Designing a minibinder against an archaeal acylphosphatase

The target is acylphosphatase from Methanococcoides burtonii. The site is a helix and the exposed beta strand beside it, and the binder is a 63-residue miniprotein. All structures and binding outcomes here are computed, not measured.

Target sequence: MNTTDDVSCAEIYVSGRVQGVYFRGFTQKTATSLGLMGYAQNLPDGRVKVVAQGKRSCISELLDHLHIGPELSNVECIEVGWMGLSDTFTDFFIKR

Starting binder: MILFILTVIFRLDGVEKAVPLIFPNATKEEQNEAVREVLKFVYKNYKHYPYILKLEMKEVEVN

Folding the sequences together gives this model.
């Protein structure tokens, strides 16, 4: 068993038809069910930014859901950067 | 014929690398499974070099 299912933080950018299709709501619902904290945010360039903090295995599971996305979406690209821990998140929210 | 192209892009020693995985006539279910397998592979190997940089997914029609 991996003894280092450590708390991690990921910065995720999702491209495609991902705005105006309930992607942030889908992300919030999924992340919350996985016990992840952070936020989902529409960016001016048309991407959705997702910051997720929690168990590394749960962040990996979130990514598996994000590439599928909600029914009306079409995900063309997912970019992931890993960050140092942030201790500021107490829930998963939709950020403006 | 439609090709599903899953491109895995990562950075190694400051150099961006791209590995295309090509799946002919893949159903949506097969496409999703291919992405899941890549994510699983990256998760298993993440402890040494945690750079998943980018996954690009596209379909290309070949006449």
């Amino acid at each position: 068993m991996n003894t280092t299912d450590d708390v991690s933080c990921a910065e995720i950018y999702v491209s495609g038809r991902v705005q105006g299709v309930y992607f942030r709501g889908f992300t919030q619902k999924t992340a919350t069910s996985l016990g992840l904290m952070g936020y989902a945010q529409n960016l001016p360039d048309g991407r959705v930014k997702v910051v997720a903090q929690g168990k590394r295995s749960c962040i990996s599971e979130l990514l598996d859901h994000l590439h599928i996305g909600p029914e009306l979406s079409n995900v063309e690209c997912i970019e992931v950067g890993w960050m140092g821990l942030s201790d500021t998140f107490t829930d998963f929210f939709i950020k403006r | 014929m439609i090709l599903f192209i899953l491109t895995v892009i990562f950075r190694l020693d400051g150099v961006e690398k791209a590995v295309p995985l090509i799946f002919p006539n893949a159903t949506k279910e097969e496409q999703n499974e291919a992405v899941r397998e890549v994510l699983k592979f990256v998760y298993k190997n993440y402890k040494h070099y945690p750079y998943i940089l980018k996954l690009e997914m596209k379909e290309v029609e070949v006449n």

In the starting model, the binder's first helix lies against the target helix, from Arg56 to Ile68. Its third strand pairs with the target strand through backbone hydrogen bonds to Glu76, Ile78 and Val80. Each mutant is compared with its parent, the best design so far.

The first mutant, L39I with K47P, is predicted to bind more strongly than the starting design. On the binder helix, Ile39 rests against the target's Leu63 as leucine did, while loop residue 47 only grazes the target's Arg56 either way. Binder Leu53 gains contact with target Val80. Proline may stiffen the loop, but neither substitution can take sole credit. Both are carried forward.

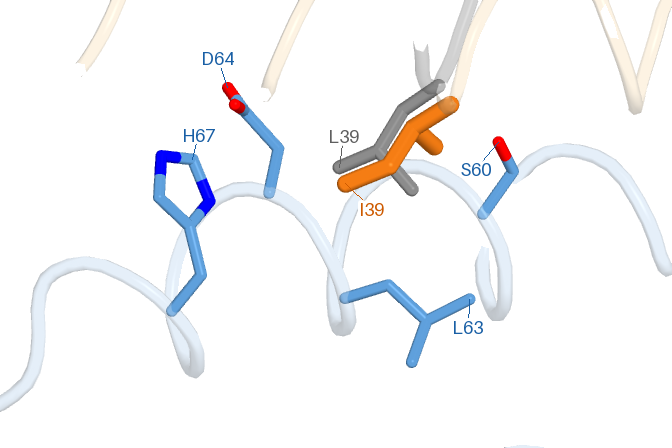
L39I near target Leu63 and Asp64, with the old side chain gray, the new one orange and target residues blue. Throughout, dashed lines are the polar contacts of just the one model drawn; the description keeps to bonds found in a majority of the models.

Carrying N32H and L55M, the binder is expected to attach far less firmly. His32, on the helix, still touches target Ile68 but lacks the backbone hydrogen bond to His67. Met55 keeps its strand pairing with target Ile78 and also reaches Leu63, which binder Ile39 loses as the binder shifts. The longer methionine may crowd the space between helix and strand.

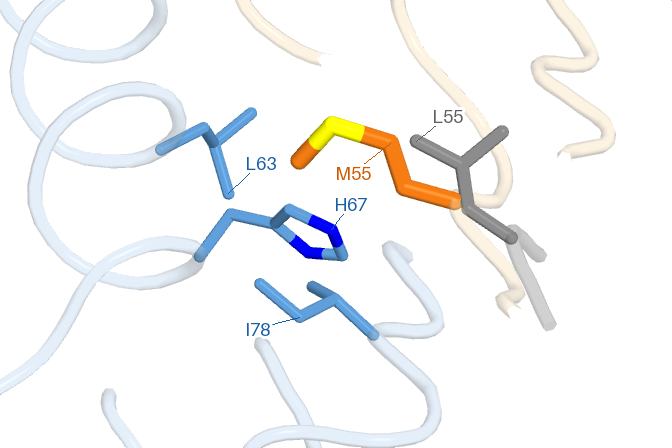
L55M with target Leu63, His67 and Ile78.

For the H48D and L55M mutant, the modelled strength of binding shrinks. In the loop, Asp48 loses histidine's faint contacts with target Asp6 and Arg56. Met55 holds on to target Ile78, but the binder moves again, parting its Ile39 from target Leu63 and breaking its Arg36 salt bridge with target Asp64. Two shifts cast suspicion on methionine, though neither mutant isolates it.

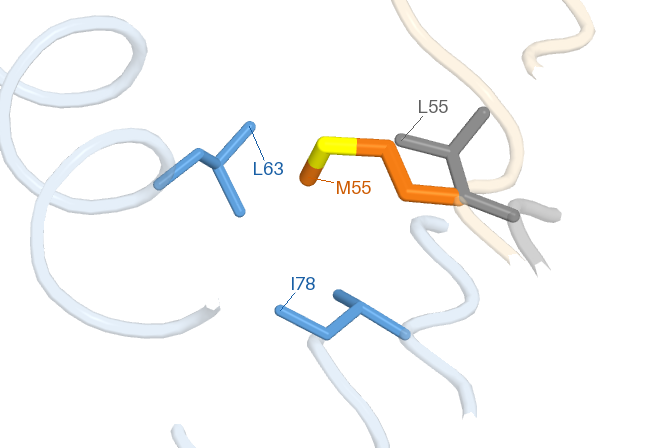
L55M with target Leu63 and Ile78.

R36I with I52L is likely, relative to the parent, to be very detrimental to predicted binding. Ile36 on the helix still touches target Asp64 but has no charge for a salt bridge. On the strand, Leu52 leaves target Glu79 and only brushes Val80 and Trp82, and binder Tyr51 loses its hydrogen bond to that tryptophan. Either substitution could account for the drop.

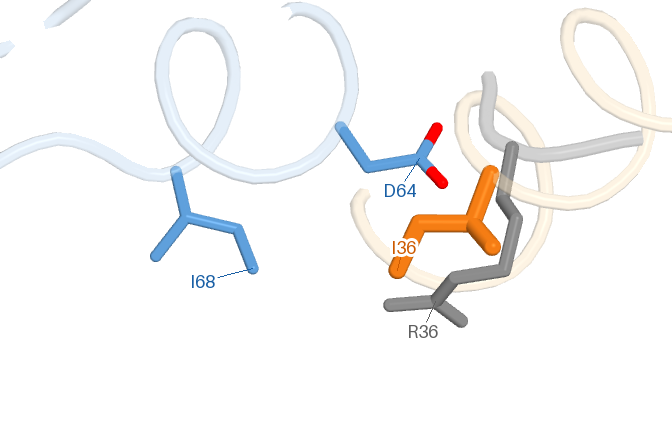
R36I beside target Asp64 and Ile68.

Relative to the parent, Y49F with K54R seems to disfavor complex formation in the model. Loop residue 49 loses its backbone hydrogen bond to target Arg56, while Arg54 lies against target Cys77 and Glu79 as lysine did. Binder Tyr51 also loses its hydrogen bond to target Trp82, so these conservative changes may unsettle the loop.

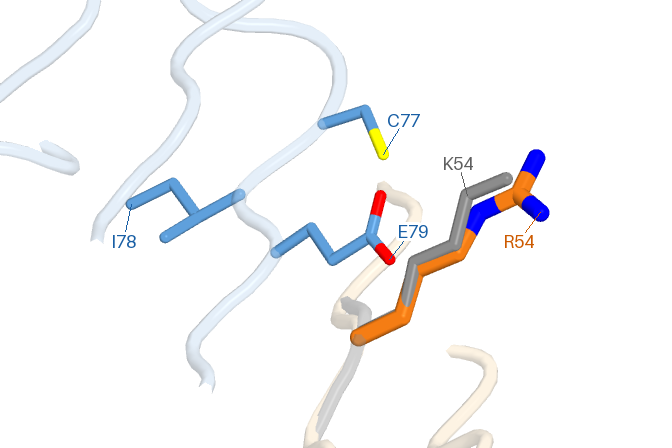
K54R with target Cys77, Ile78 and Glu79.

The mutant combining Y51I and K54A is computed to bind far more weakly than the parent. Loop residue Tyr51 offered target Trp82 both a ring to lean on and a hydrogen bond, whereas isoleucine finds no lasting contact. Ala54 still touches target Glu79 but falls short of Cys77. Both losses plausibly contribute.

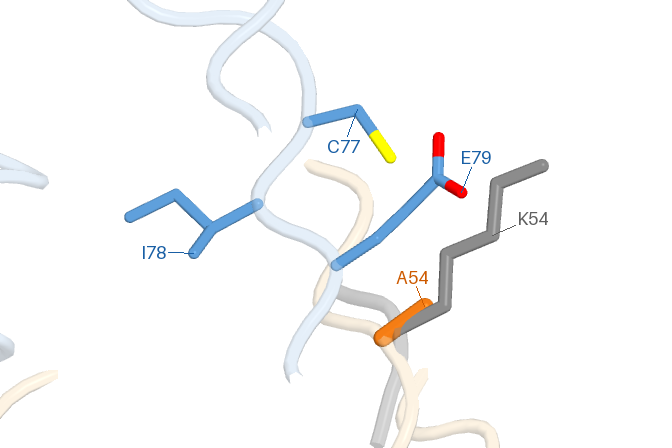
K54A beside target Cys77, Ile78 and Glu79.

With K54N alone, the binder is predicted to attach much less firmly. The model cannot place it reliably, so there are no new contacts to read. Lysine's long side chain spanned target Cys77 and Glu79, bringing a positive charge near the glutamate. Asparagine is shorter, neutral and less suited to a strand, any of which could matter.

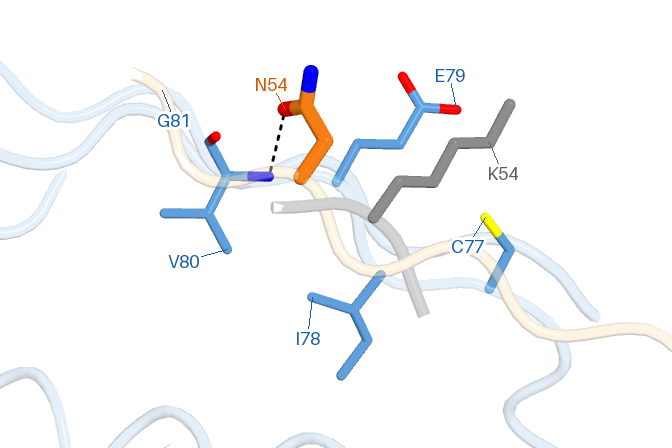
K54N and the target strand from Cys77 to Gly81.

For the Y49M and K54S mutant, computed binding strength falls sharply. Again no trustworthy arrangement emerges, leaving unknown the fate of the loop's bond to target Arg56 and of the packing against target Cys77 and Glu79. The result fits a need for length at binder position 54, although Y49M may share the blame.

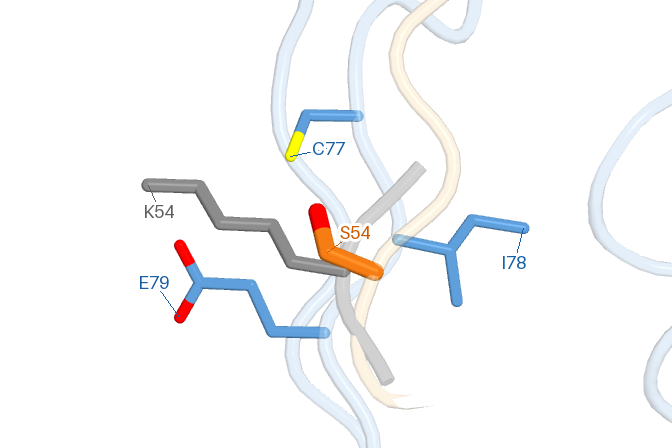
K54S with target Cys77, Ile78 and Glu79.

Y46E is likely detrimental to binding, by the model's estimate. In the parent, loop residue Tyr46 makes a backbone hydrogen bond to target Arg56. Glutamate might seem a natural partner for that arginine, yet it settles on no target residue, and binder Tyr51 loses its hydrogen bond to target Trp82. The aromatic ring may help hold the loop in shape.

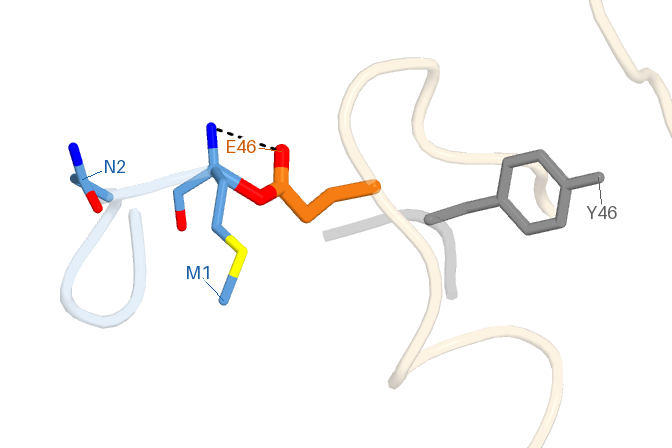
Y46E, with the old binder laid onto the new pose, and target Met1 and Asn2.

Compared with the parent, P47K with M57I seems to strongly disfavor the modelled complex. The restored Lys47 skims target Arg56 just as proline did. Ile57 keeps its strand pairing with target Glu76, but its packing moves from Cys77 to Glu76. Binder residues 52, 53 and 56 also lose contacts along the target strand, suggesting a looser fit there.

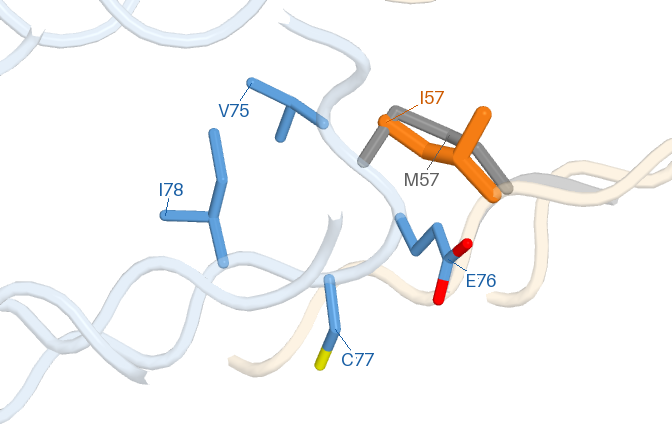
M57I and the target strand from Val75 to Ile78.

The single mutant I52T is predicted to bind more strongly than the parent. Threonine sits against target Glu79 as isoleucine did, so the contacts do not explain the gain. Perhaps it keeps the branched shape that strands favor while offering a more polar neighbor to the charged glutamate. This mutant becomes the parent.

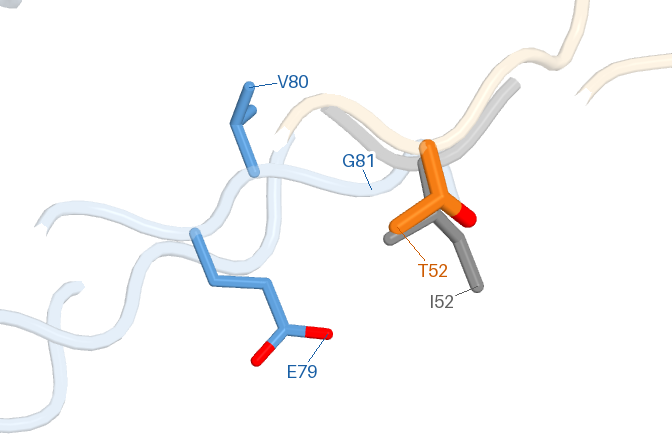
I52T with target Glu79, Val80 and Gly81.

Carrying I39V and P47T, the binder is expected to hold the target far less firmly. In the current parent, Ile39 touches both Leu63 and Asp64 of the target, but the smaller valine reaches only Leu63. Binder Thr47 and Tyr51 gain hydrogen bonds to target Arg56, which apparently cannot offset thinner helix packing, a freer loop, or both.

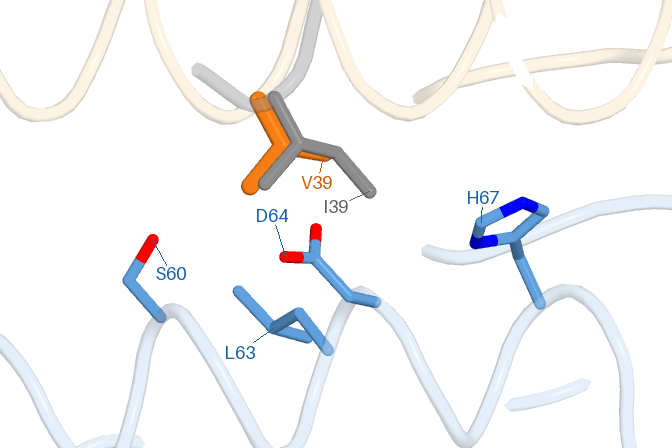
I39V among target Ser60, Leu63, Asp64 and His67.

For the Y46L and K54R mutant, predicted binding weakens. Residue 46 has only a glancing contact with target Arg56 before and after, and Arg54 keeps lysine's contacts with target Cys77 and Glu79. The contacts offer no explanation, though both positions have now fared worse whenever changed.

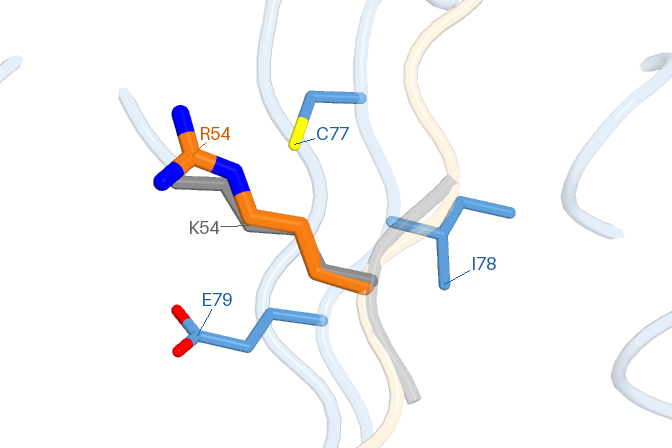
K54R beside target Cys77, Ile78 and Glu79.

N32H with P50N is likely, relative to the parent, beneficial for modelled binding. His32 keeps the contact with target Ile68 and adds a backbone hydrogen bond to His67, which the current parent lacks. Where Pro50 scarcely met target Trp82, Asn50 rests against it and hydrogen bonds to Arg56, a good use of a polar amide. Binder Leu55 also gains packing with target Ile78. The credit cannot be divided, and both substitutions pass into the new parent.

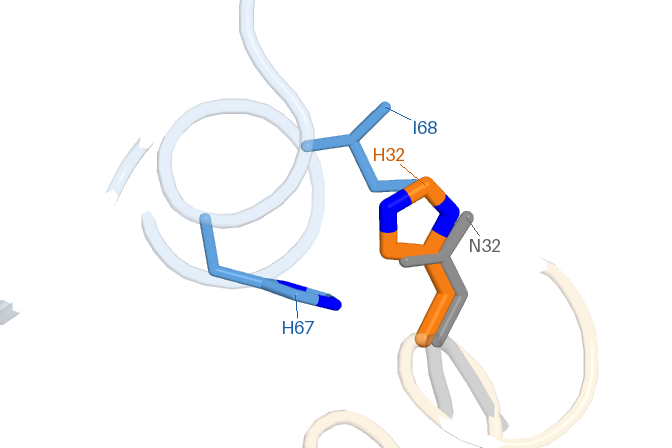
N32H with target His67 and Ile68.

Relative to that parent, I39D seems to strongly disfavor complex formation in the model. On the helix, Ile39 lay against target Leu63, but Asp39 instead forms a salt bridge with target Arg56 and a hydrogen bond to Trp82 as the binder shifts. Binder Phe4 and Gln31 now meet target His67, while binder His32 loses its hydrogen bond to that residue and Val35 its packing there. Binder Arg36 also stops leaning on target Asp64. A charged side chain is probably costly to bury against a leucine, and the new polar bonds do not appear to compensate.

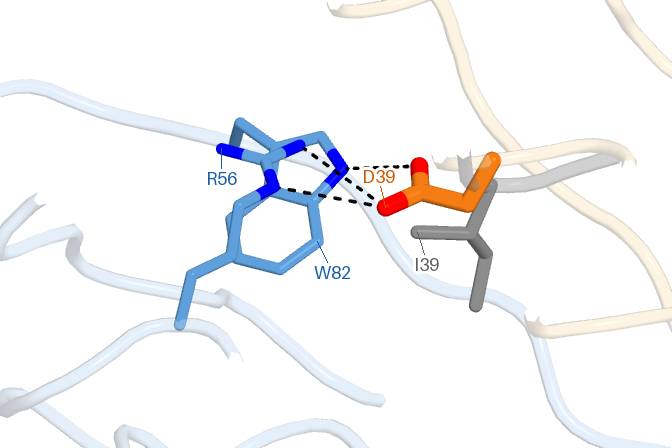
I39D, with the old binder laid onto the new pose, and target Arg56 and Trp82.

The mutant combining H32M and P47G is predicted to bind about as strongly as the parent. Met32 preserves the contacts with target His67 and Ile68, and Gly47 keeps the bond that Pro47 now makes to target Arg56. Both hydrogen bonds use the backbone, which may explain why such different side chains are tolerated. The parent is retained.

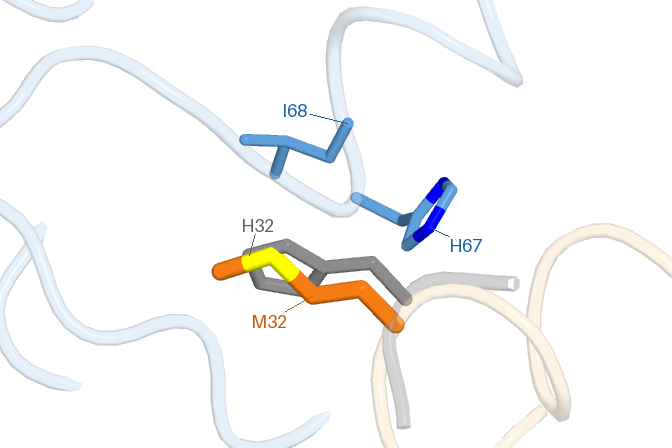
H32M beside target His67 and Ile68.

The best design overall carries N32H, L39I, K47P, P50N and I52T. It is predicted to bind far better than the start, with a confidently modelled interface.

Final binder: MILFILTVIFRLDGVEKAVPLIFPNATKEEQHEAVREVIKFVYKNYPHYNYTLKLEMKEVEVN

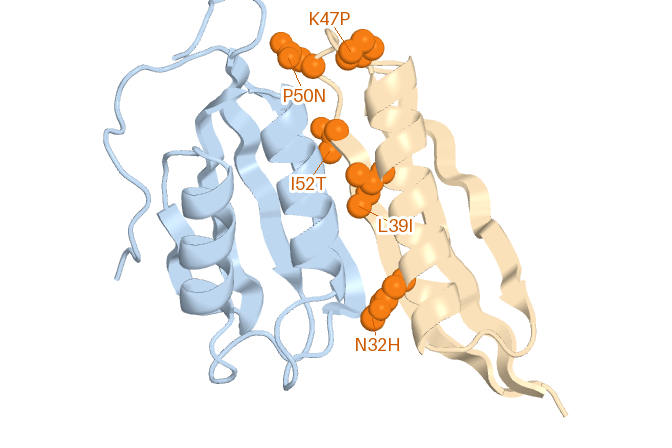
The final complex, with the target pale blue, the binder pale orange and side chains that differ from the start as orange spheres.

The predictions favor a binder that extends the target's sheet, with binder residues 51, 53, 55 and 57 pairing backbone to backbone with target Trp82, Val80, Ile78 and Glu76. Along this stretch, single substitutions support threonine over isoleucine at 52 and lysine over asparagine at 54, both beside target Glu79. Paired substitutions suggest keeping the aromatic Tyr51, leucine rather than methionine at 55, and the flexible Met57. At 54, every mutant with a short side chain fares very poorly, and those with arginine also fall behind.

Against the target helix, the models favor a hydrophobic Ile39 on target Leu63 and a positive Arg36 opposite target Asp64, flanked by binder Val35 and Tyr43. Position 32 accepts histidine or methionine against target Ile68. In the loop, they favor keeping Tyr46 and Tyr49, with a polar Asn50 between target Arg56 and Trp82. They argue against new acidic side chains at binder positions 39 and 46, and perhaps 48.